# Fitting a nanobody to an MmcQ/YjbR family protein

A surface that mixes tryptophans and aliphatic side chains with charged groups poses a chemical problem: a binder must cover the nonpolar patches without stranding the neighbouring charges away from water. Here that surface belonged to an MmcQ/YjbR family DNA-binding protein, and the binder was a 117-residue nanobody. Every structure and outcome below was computed, and binding was never measured.

Target sequence: MATTWADVDELAGRLPGAEARVAHEGSPAWHAGRHTFARLRWDDDGRELVQVWTGEMDTEPALADRRDTFVRIDTFRYRVTMWARLDRLDRSELAELLLESYDIRGGRRRRGTTGLDDLLR

Starting nanobody: QVQLQESGGGLVQPGGSLRLSCAASGSISGPLYTGWYRQAPGKQRELVAAIMSSGIIIYADSVKGRFTISRDNAKNTVYLQMNSLKPEDTAVYYCTAVSSVERKQYWGQGTQVTVSS

Computed backbone of the complex, before any changes:
Amino acid sequence: MATTWADVDELAGRLPGAEARVAHEGSPAWHAGRHTFARLRWDDDGRELVQVWTGEMDTEPALADRRDTFVRIDTFRYRVTMWARLDRLDRSELAELLLESYDIRGGRRRRGTTGLDDLLR
Amino acid sequence: QVQLQESGGGLVQPGGSLRLSCAASGSISGPLYTGWYRQAPGKQRELVAAIMSSGIIIYADSVKGRFTISRDNAKNTVYLQMNSLKPEDTAVYYCTAVSSVERKQYWGQGTQVTVSS
């Protein structure tokens, strides 16, 4: 039920042209071309967080309803950088977040007809 | 605390091969990845290769096709096979292991690799 970074690796690895990286400071990440669309972070208690990008309009309900799960980090050009606690997501929610972030970070042209159902099979 | 010990460095001619080993003194709780970084004099430490607990393998572009990372979980050991070595591969090579649960990155002391005529 709860997800980990291994689930991020499995799901993100199914996205066309997605490449795994380790960022300069040592945290694992996933890229669409030169743009990061998922990055591992930790909270103060050592829980795994996924850093993702989402649309500004999609963020407000998530922040209001699930403050223990989602934290807004930055807003730039109608895009929101946020952290999500992996232990509070199921795989379907994680796949939705990853696909949206991938699209925002420039992967949409690469994925063709690959969609949520393809990530979750 | 887990300690990492590298071995296998040395002097080799261009085009030669070396195999680095990194033994861990015990198991790491909540492992995320193990791998190799290198640092040449006057340069920043850079990733060479990593193997994620998921099994995904990452290489620096400069070593793809020449270096192979592998791991033997029974021995708590990770290996770096370095083929077709070039002078620009000269560096101190560091083994690393990262634990999500401990929020800790372990480092070895480093092993020198020198590629020179």
């Amino acid at each position: 039920m709860a997800t980990t970074w291994a689930d991020v690796d499995e799901l993100a690895g199914r996205l066309p042209g997605a490449e795994a990286r380790v960022a300069h400071e040592g945290s694992p990440a996933w890229h669409a071309g030169r743009h990061t669309f998922a990055r591992l972070r930790w909270d103060d208690d050592g829980r795994e967080l996924v850093q993702v990008w989402t649309g500004e309009m999609d963020t407000e309900p998530a922040l209001a309803d699930r403050r223990d799960t989602f934290v807004r980090i930055d807003t730039f050009r109608y895009r929101v950088t946020m952290w999500a606690r992996l232990d509070r997501l199921d795989r379907s929610e994680l796949a939705e977040l990853l696909l949206e972030s991938y699209d925002i970070r420039g992967g949409r042209r690469r994925r063709g007809t690959t969609g949520l159902d393809d990530l979750l099979r | 605390q887990v300690q990492l010990q590298e071995s296998g460095g040395g002097l080799v001619q261009p085009g030669g091969s070396l195999r680095l080993s990194c033994a861990a003194s015990g198991s790491i709780s909540g492992p995320l990845y193990t791998g190799w970084y290198r640092q040449a004099p006057g340069k920043q430490r850079e990733l060479v290769a990593a193997i994620m607990s998921s099994g995904i393998i990452i290489y620096a572009d400069s070593v793809k096709g020449r270096f192979t990372i592998s791991r033997d979980n029974a021995k708590n050991t990770v290996y770096l096979q370095m083929n077709s070595l070039k002078p620009e591969d000269t560096a101190v090579y560091y083994c690393t292991a990262v634990s999500s649960v401990e929020r800790k990155q372990y480092w070895g002391q480093g092993t020198q690799v020198t590629v020179s005529s």

Residues are numbered sequentially along each chain, without an antibody numbering scheme.

In the starting model, the binder's CDR1 placed L32 and Y33 around target P28. CDR2 stretched from target A6 and D9 to A20 and R21, and CDR3 met the region from target W42 to E48. Each variant was built on the working design, the best so far, and compared with it.

## S100T and R103V

With S100T and R103V in CDR3, the binder was predicted to bind far worse. S100 had hydrogen-bonded to target W42 and E48, while R103 had lain against W42 and G46 and hydrogen-bonded to the D43 backbone. The variant had no reliable docked position. Threonine might have crowded the serine site, and valine lacks arginine's reach and charge, but the two effects could not be separated.

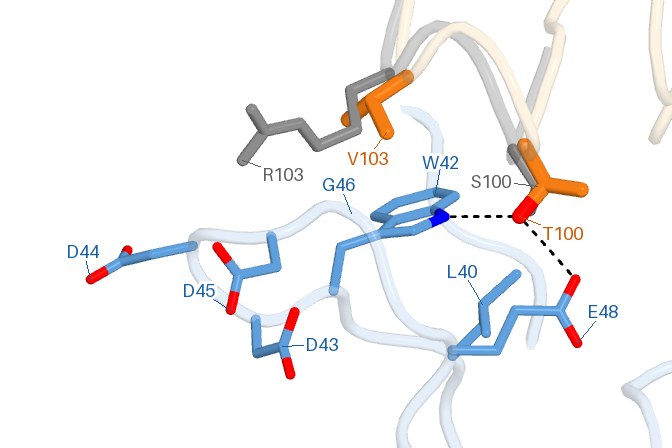
S100T and R103V near target W42, D43, G46 and E48, with old side chains in gray, new ones in orange and target residues in blue. Only one of the repeated predictions is pictured each time, with dashes for its possible hydrogen bonds; the text goes by what most predictions agree on, which may be fewer bonds.

## I58L and R103L

Combining I58L in CDR2 with R103L was a large predicted loss for binding. I58 had rested on target A20 and R21, and the variant could not be placed with confidence. Removing arginine beside the acidic target residues D43 to D45 was a possible cause, as was the altered branching at binder position 58.

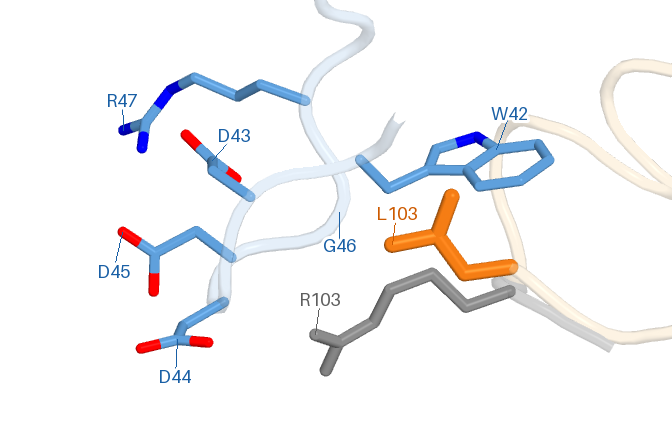
R103L near target W42, D43 and G46, with the variant laid onto the earlier design's pose.

## L32T

Predicted affinity after L32T turned out lower. This CDR1 leucine had nestled among target W5, P28, L40 and W42, and threonine exchanged that packing for a hydrogen bond to E48. Binder V98 gained contact with W42, but R103 lost its hold on W42 and the D43 backbone. The new polar bond apparently did not repay the lost hydrophobic burial.

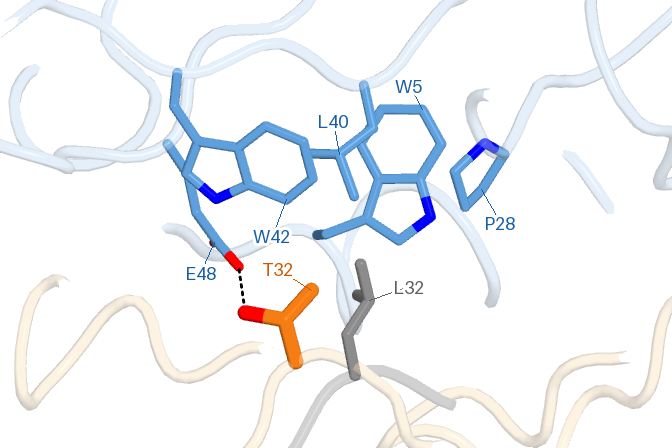
L32T among target W5, P28, L40, W42 and E48.

## I56T

Under I56T, the modelled interface became weaker. The CDR2 isoleucine had touched target D9 and W30, whereas threonine reached only W30. Its hydroxyl found no partner on the target and probably suited the tryptophan less well than hydrocarbon did.

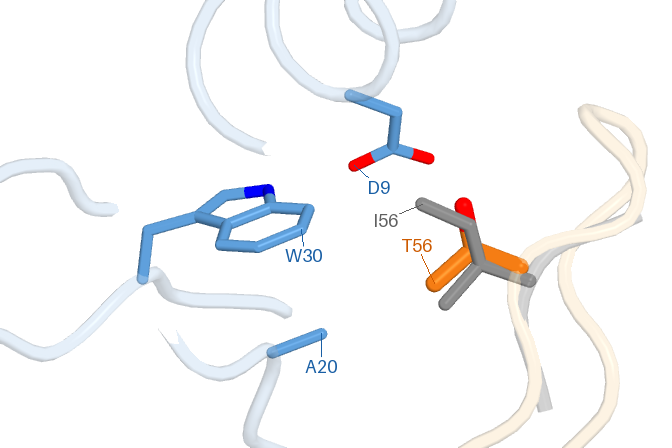
I56T beside target D9, A20 and W30.

## S54H

Engineered into CDR2, S54H greatly loosened predicted binding. Serine had sat against target A6 and D9 and hydrogen-bonded to the aspartate. With histidine, no dependable complex emerged, suggesting that the ring was too bulky for a site so close to the target helix.

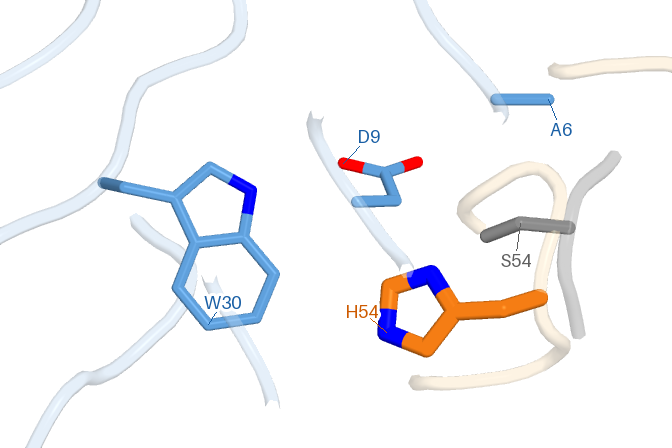
S54H beside target A6, D9 and W30.

## I57M and V101A

The variant carrying I57M in CDR2 and V101A in CDR3 was predicted to be tighter than the working design, and replaced it. Neither position held a steady target contact before or after. Elsewhere, binder I58 gained packing on target V22, while binder K64 approached target R21, a normally unfavorable pairing of like charges. The benefit may have been indirect, and neither substitution could be credited alone.

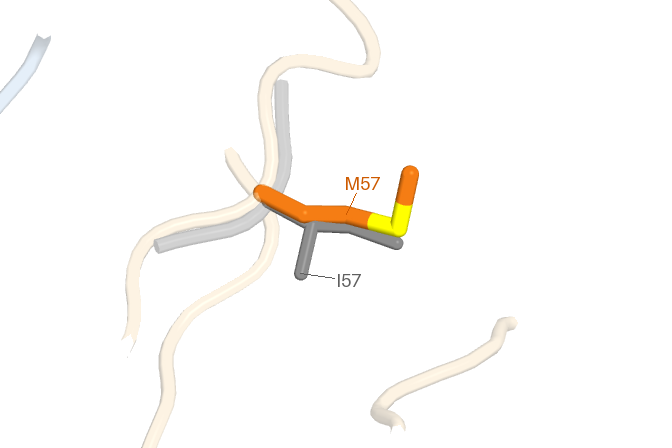
I57M, with no target residue close enough to be drawn.

## L32R and S54K

With L32R and S54K, the binder was expected to bind far worse, and the working design was kept. The leucine's packing on target W5, P28 and L40 and the serine's bond to D9 gave way to an uncertain pose. Positive charges might seem suited to nearby acids, but these long side chains replaced residues in a nonpolar pocket and an apparently cramped site. Either could have been responsible.

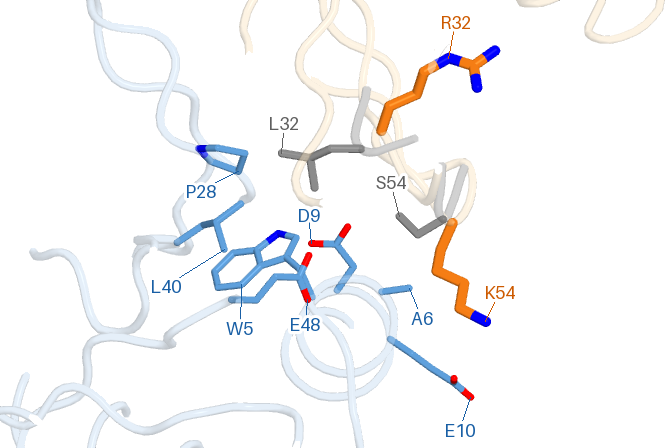
L32R and S54K near target W5, A6, D9, P28 and L40.

## Y33H and S100D

Together, Y33H and S100D amounted to a large computed loss for binding. The CDR1 tyrosine had packed on target P28 and hydrogen-bonded to the G26 backbone, and the serine had bonded to W42 and E48. No trustworthy arrangement remained. Histidine is shorter than tyrosine, and aspartate would bring negative charge toward E48, so both were suspects.

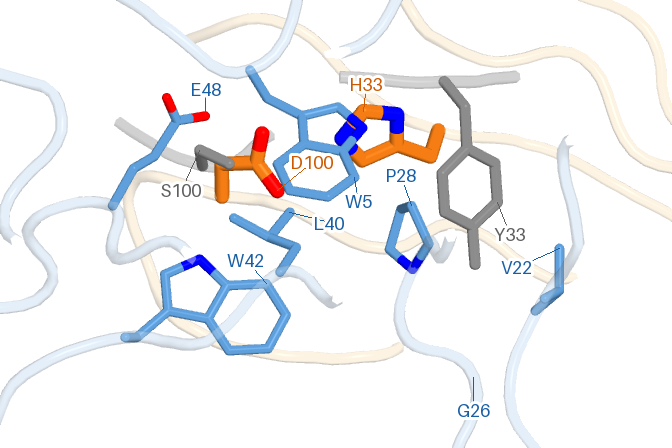
Y33H and S100D near target G26, P28, W42 and E48.

## I58F and S100D

Computed affinity after I58F and S100D was much lower, again without a credible binding position. I58 had been lying against target A20, R21 and V22, where a phenyl ring may have been too large. Repulsion between binder D100 and target E48 would explain both aspartate variants, although S100D was never tested alone.

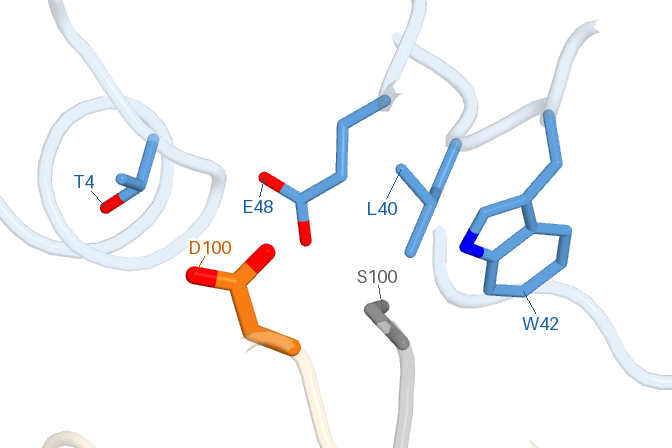
S100D near target L40, W42 and E48.

## I58A

Under I58A, the predicted interface became stronger, and the substitution joined the working design. Alanine kept the contacts with target A20 and R21 but gave up V22. Binder K64 gained a salt bridge to target E19, while binder S100 stopped packing against E48. The smaller side chain may have let the adjacent framework settle into a better charge pairing.

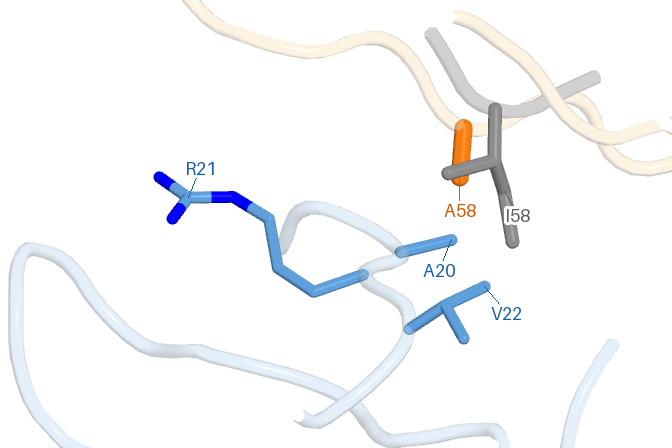
I58A beside target A20, R21 and V22.

## L32V

Introduced into the working design, L32V sharply loosened predicted binding. Leucine had reached target W5, P28, L40 and W42, but valine left the docking unresolved. Like threonine, valine is shorter and branches near the backbone, so the pocket seemed to need leucine's reach and shape as well as its nonpolar character.

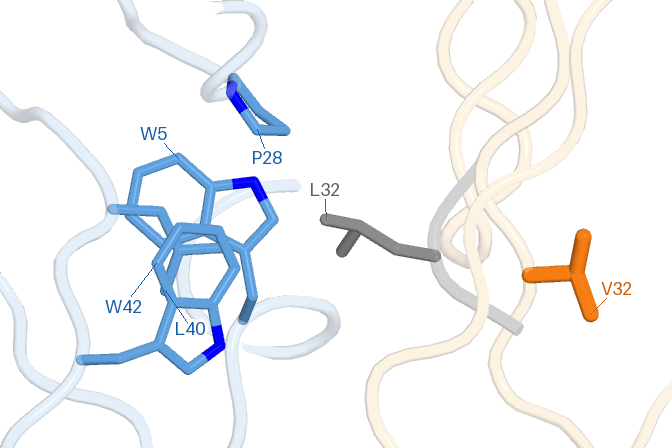
L32V among target W5, P28, L40 and W42, with the variant laid onto the earlier design's pose.

## I56V

The I56V variant was modelled as tighter and became the working design. Valine touched target D9 and W30 just as isoleucine had, so the contacts did not explain the gain. Valine and threonine are similar in shape, which hinted that the earlier loss with I56T arose from polarity more than size.

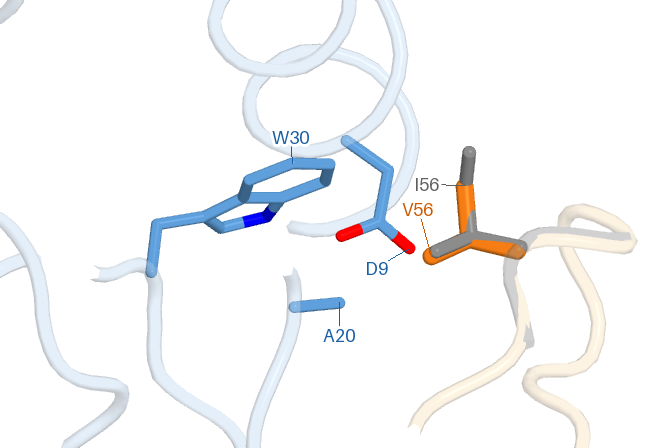
I56V beside target D9, A20 and W30.

## Y33Q

With Y33Q, the binder was predicted to bind far worse, and no convincing complex formed in the model. Glutamine can donate hydrogen bonds, but it probably could not reproduce the way tyrosine laid a rigid ring on target P28 while reaching the G26 backbone.

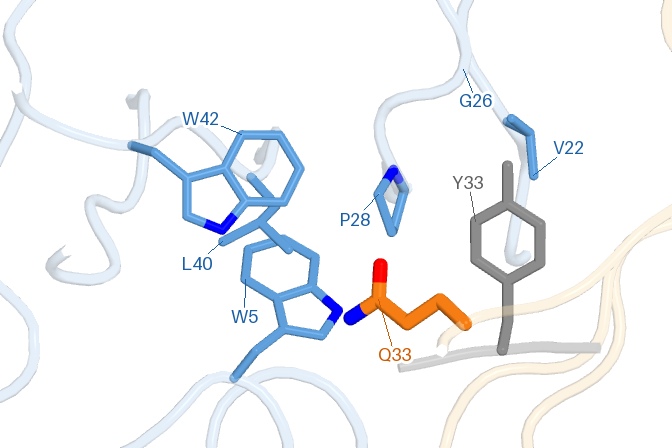
Y33Q near target V22, G26 and P28.

## Y33F and Y59S

The pairing of Y33F with Y59S was a large loss for predicted binding. Phenylalanine kept contact with target P28 and added V22, but lost the hydrogen bond to G26. Position 59, in CDR2, had no lasting target contact with either side chain. The missing hydroxyl at position 33 was a reasonable explanation, though Y59S might also have disturbed the binder's own structure.

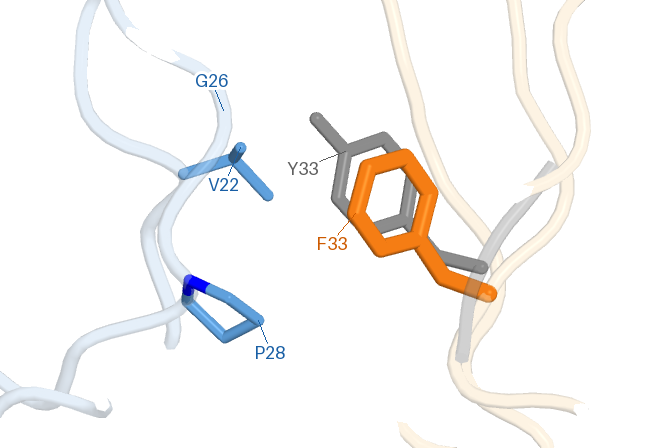
Y33F beside target V22, G26 and P28.

## M57Y

Predicted affinity following M57Y came out lower, so methionine stayed. Both side chains only grazed target A20, and the contacts offered no explanation for the difference.

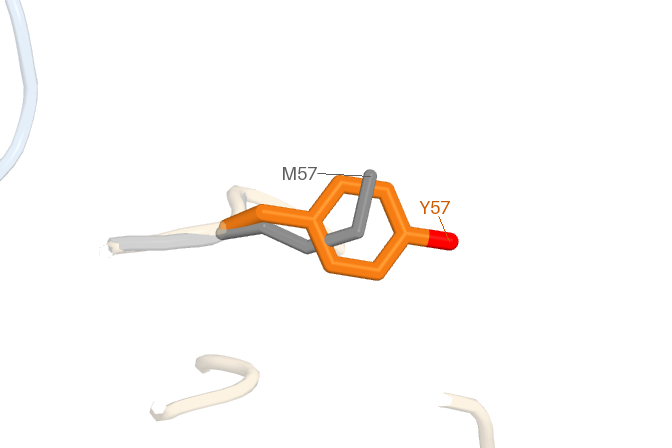
M57Y, with no target residue close enough to be drawn.

## L32T and V56K

Under L32T and V56K, the modelled interface became much weaker, with no well-defined pose. Leucine had filled the pocket beside target W5 and W42, and valine had covered D9 and W30. L32T alone had already been unfavorable in the starting design. Lysine may have added a penalty beside W30 despite the nearby aspartate, but its share was unknown.

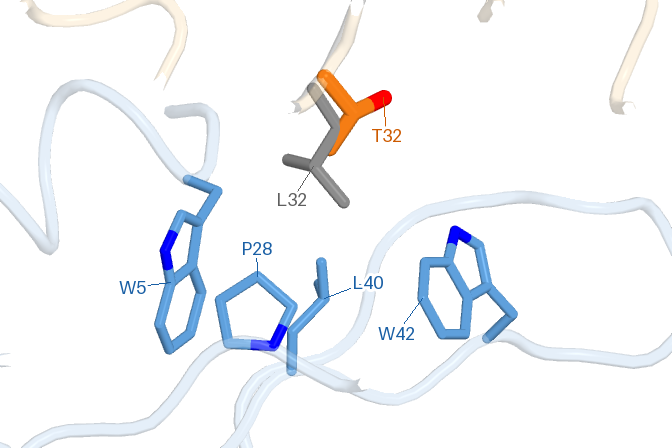
L32T among target W5, P28, L40 and W42, with the variant laid onto the earlier design's pose.

## The resulting design

The best design carried I56V, I57M, I58A and V101A. It was predicted to bind far better than the starting nanobody, with a confidently modelled interface.

Final nanobody: QVQLQESGGGLVQPGGSLRLSCAASGSISGPLYTGWYRQAPGKQRELVAAIMSSGVMAYADSVKGRFTISRDNAKNTVYLQMNSLKPEDTAVYYCTAVSSAERKQYWGQGTQVTVSS

In this model, binder framework residues D61 and K64 formed salt bridges with target R21 and E19, respectively, although K64 also remained near R21. Binder L47 and M52 still packed on target V22 and P28, while R103 retained only its contact with G46.

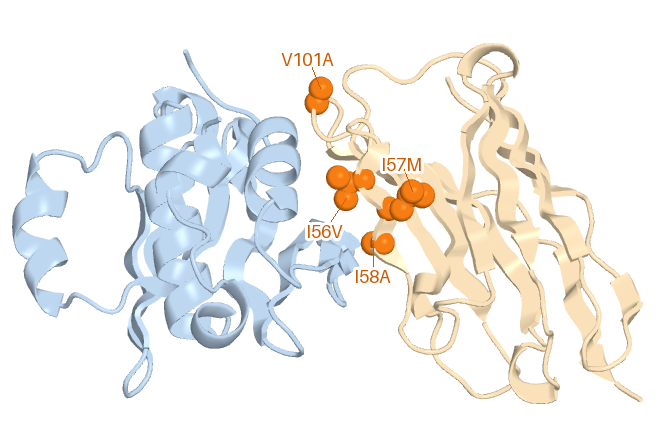
The final complex, with the target in pale blue, the binder in pale orange and side chains that differ from the start as orange spheres.

## What this target wants from a binder

The predictions favored leucine at binder position 32, filling the pocket of target W5, P28, L40 and W42, and tyrosine at 33, covering P28 and bonding to the G26 backbone. They favored a small hydrogen-bonding serine at 54 against target D9. Compact nonpolar side chains did best along the rest of that face, with valine at 56 against target W30 and alanine at 58 against A20 and R21. Framework charges complemented target E19 and R21.

Binder S100 and R103 appeared worth keeping, and M57 with A101 worth adopting, although that evidence came mostly from paired substitutions. The models argued against shortening L32, replacing Y33, adding bulk at 54 or placing a polar group at 56. Less certainly, they disfavored a large residue at 58 and an acid facing target E48.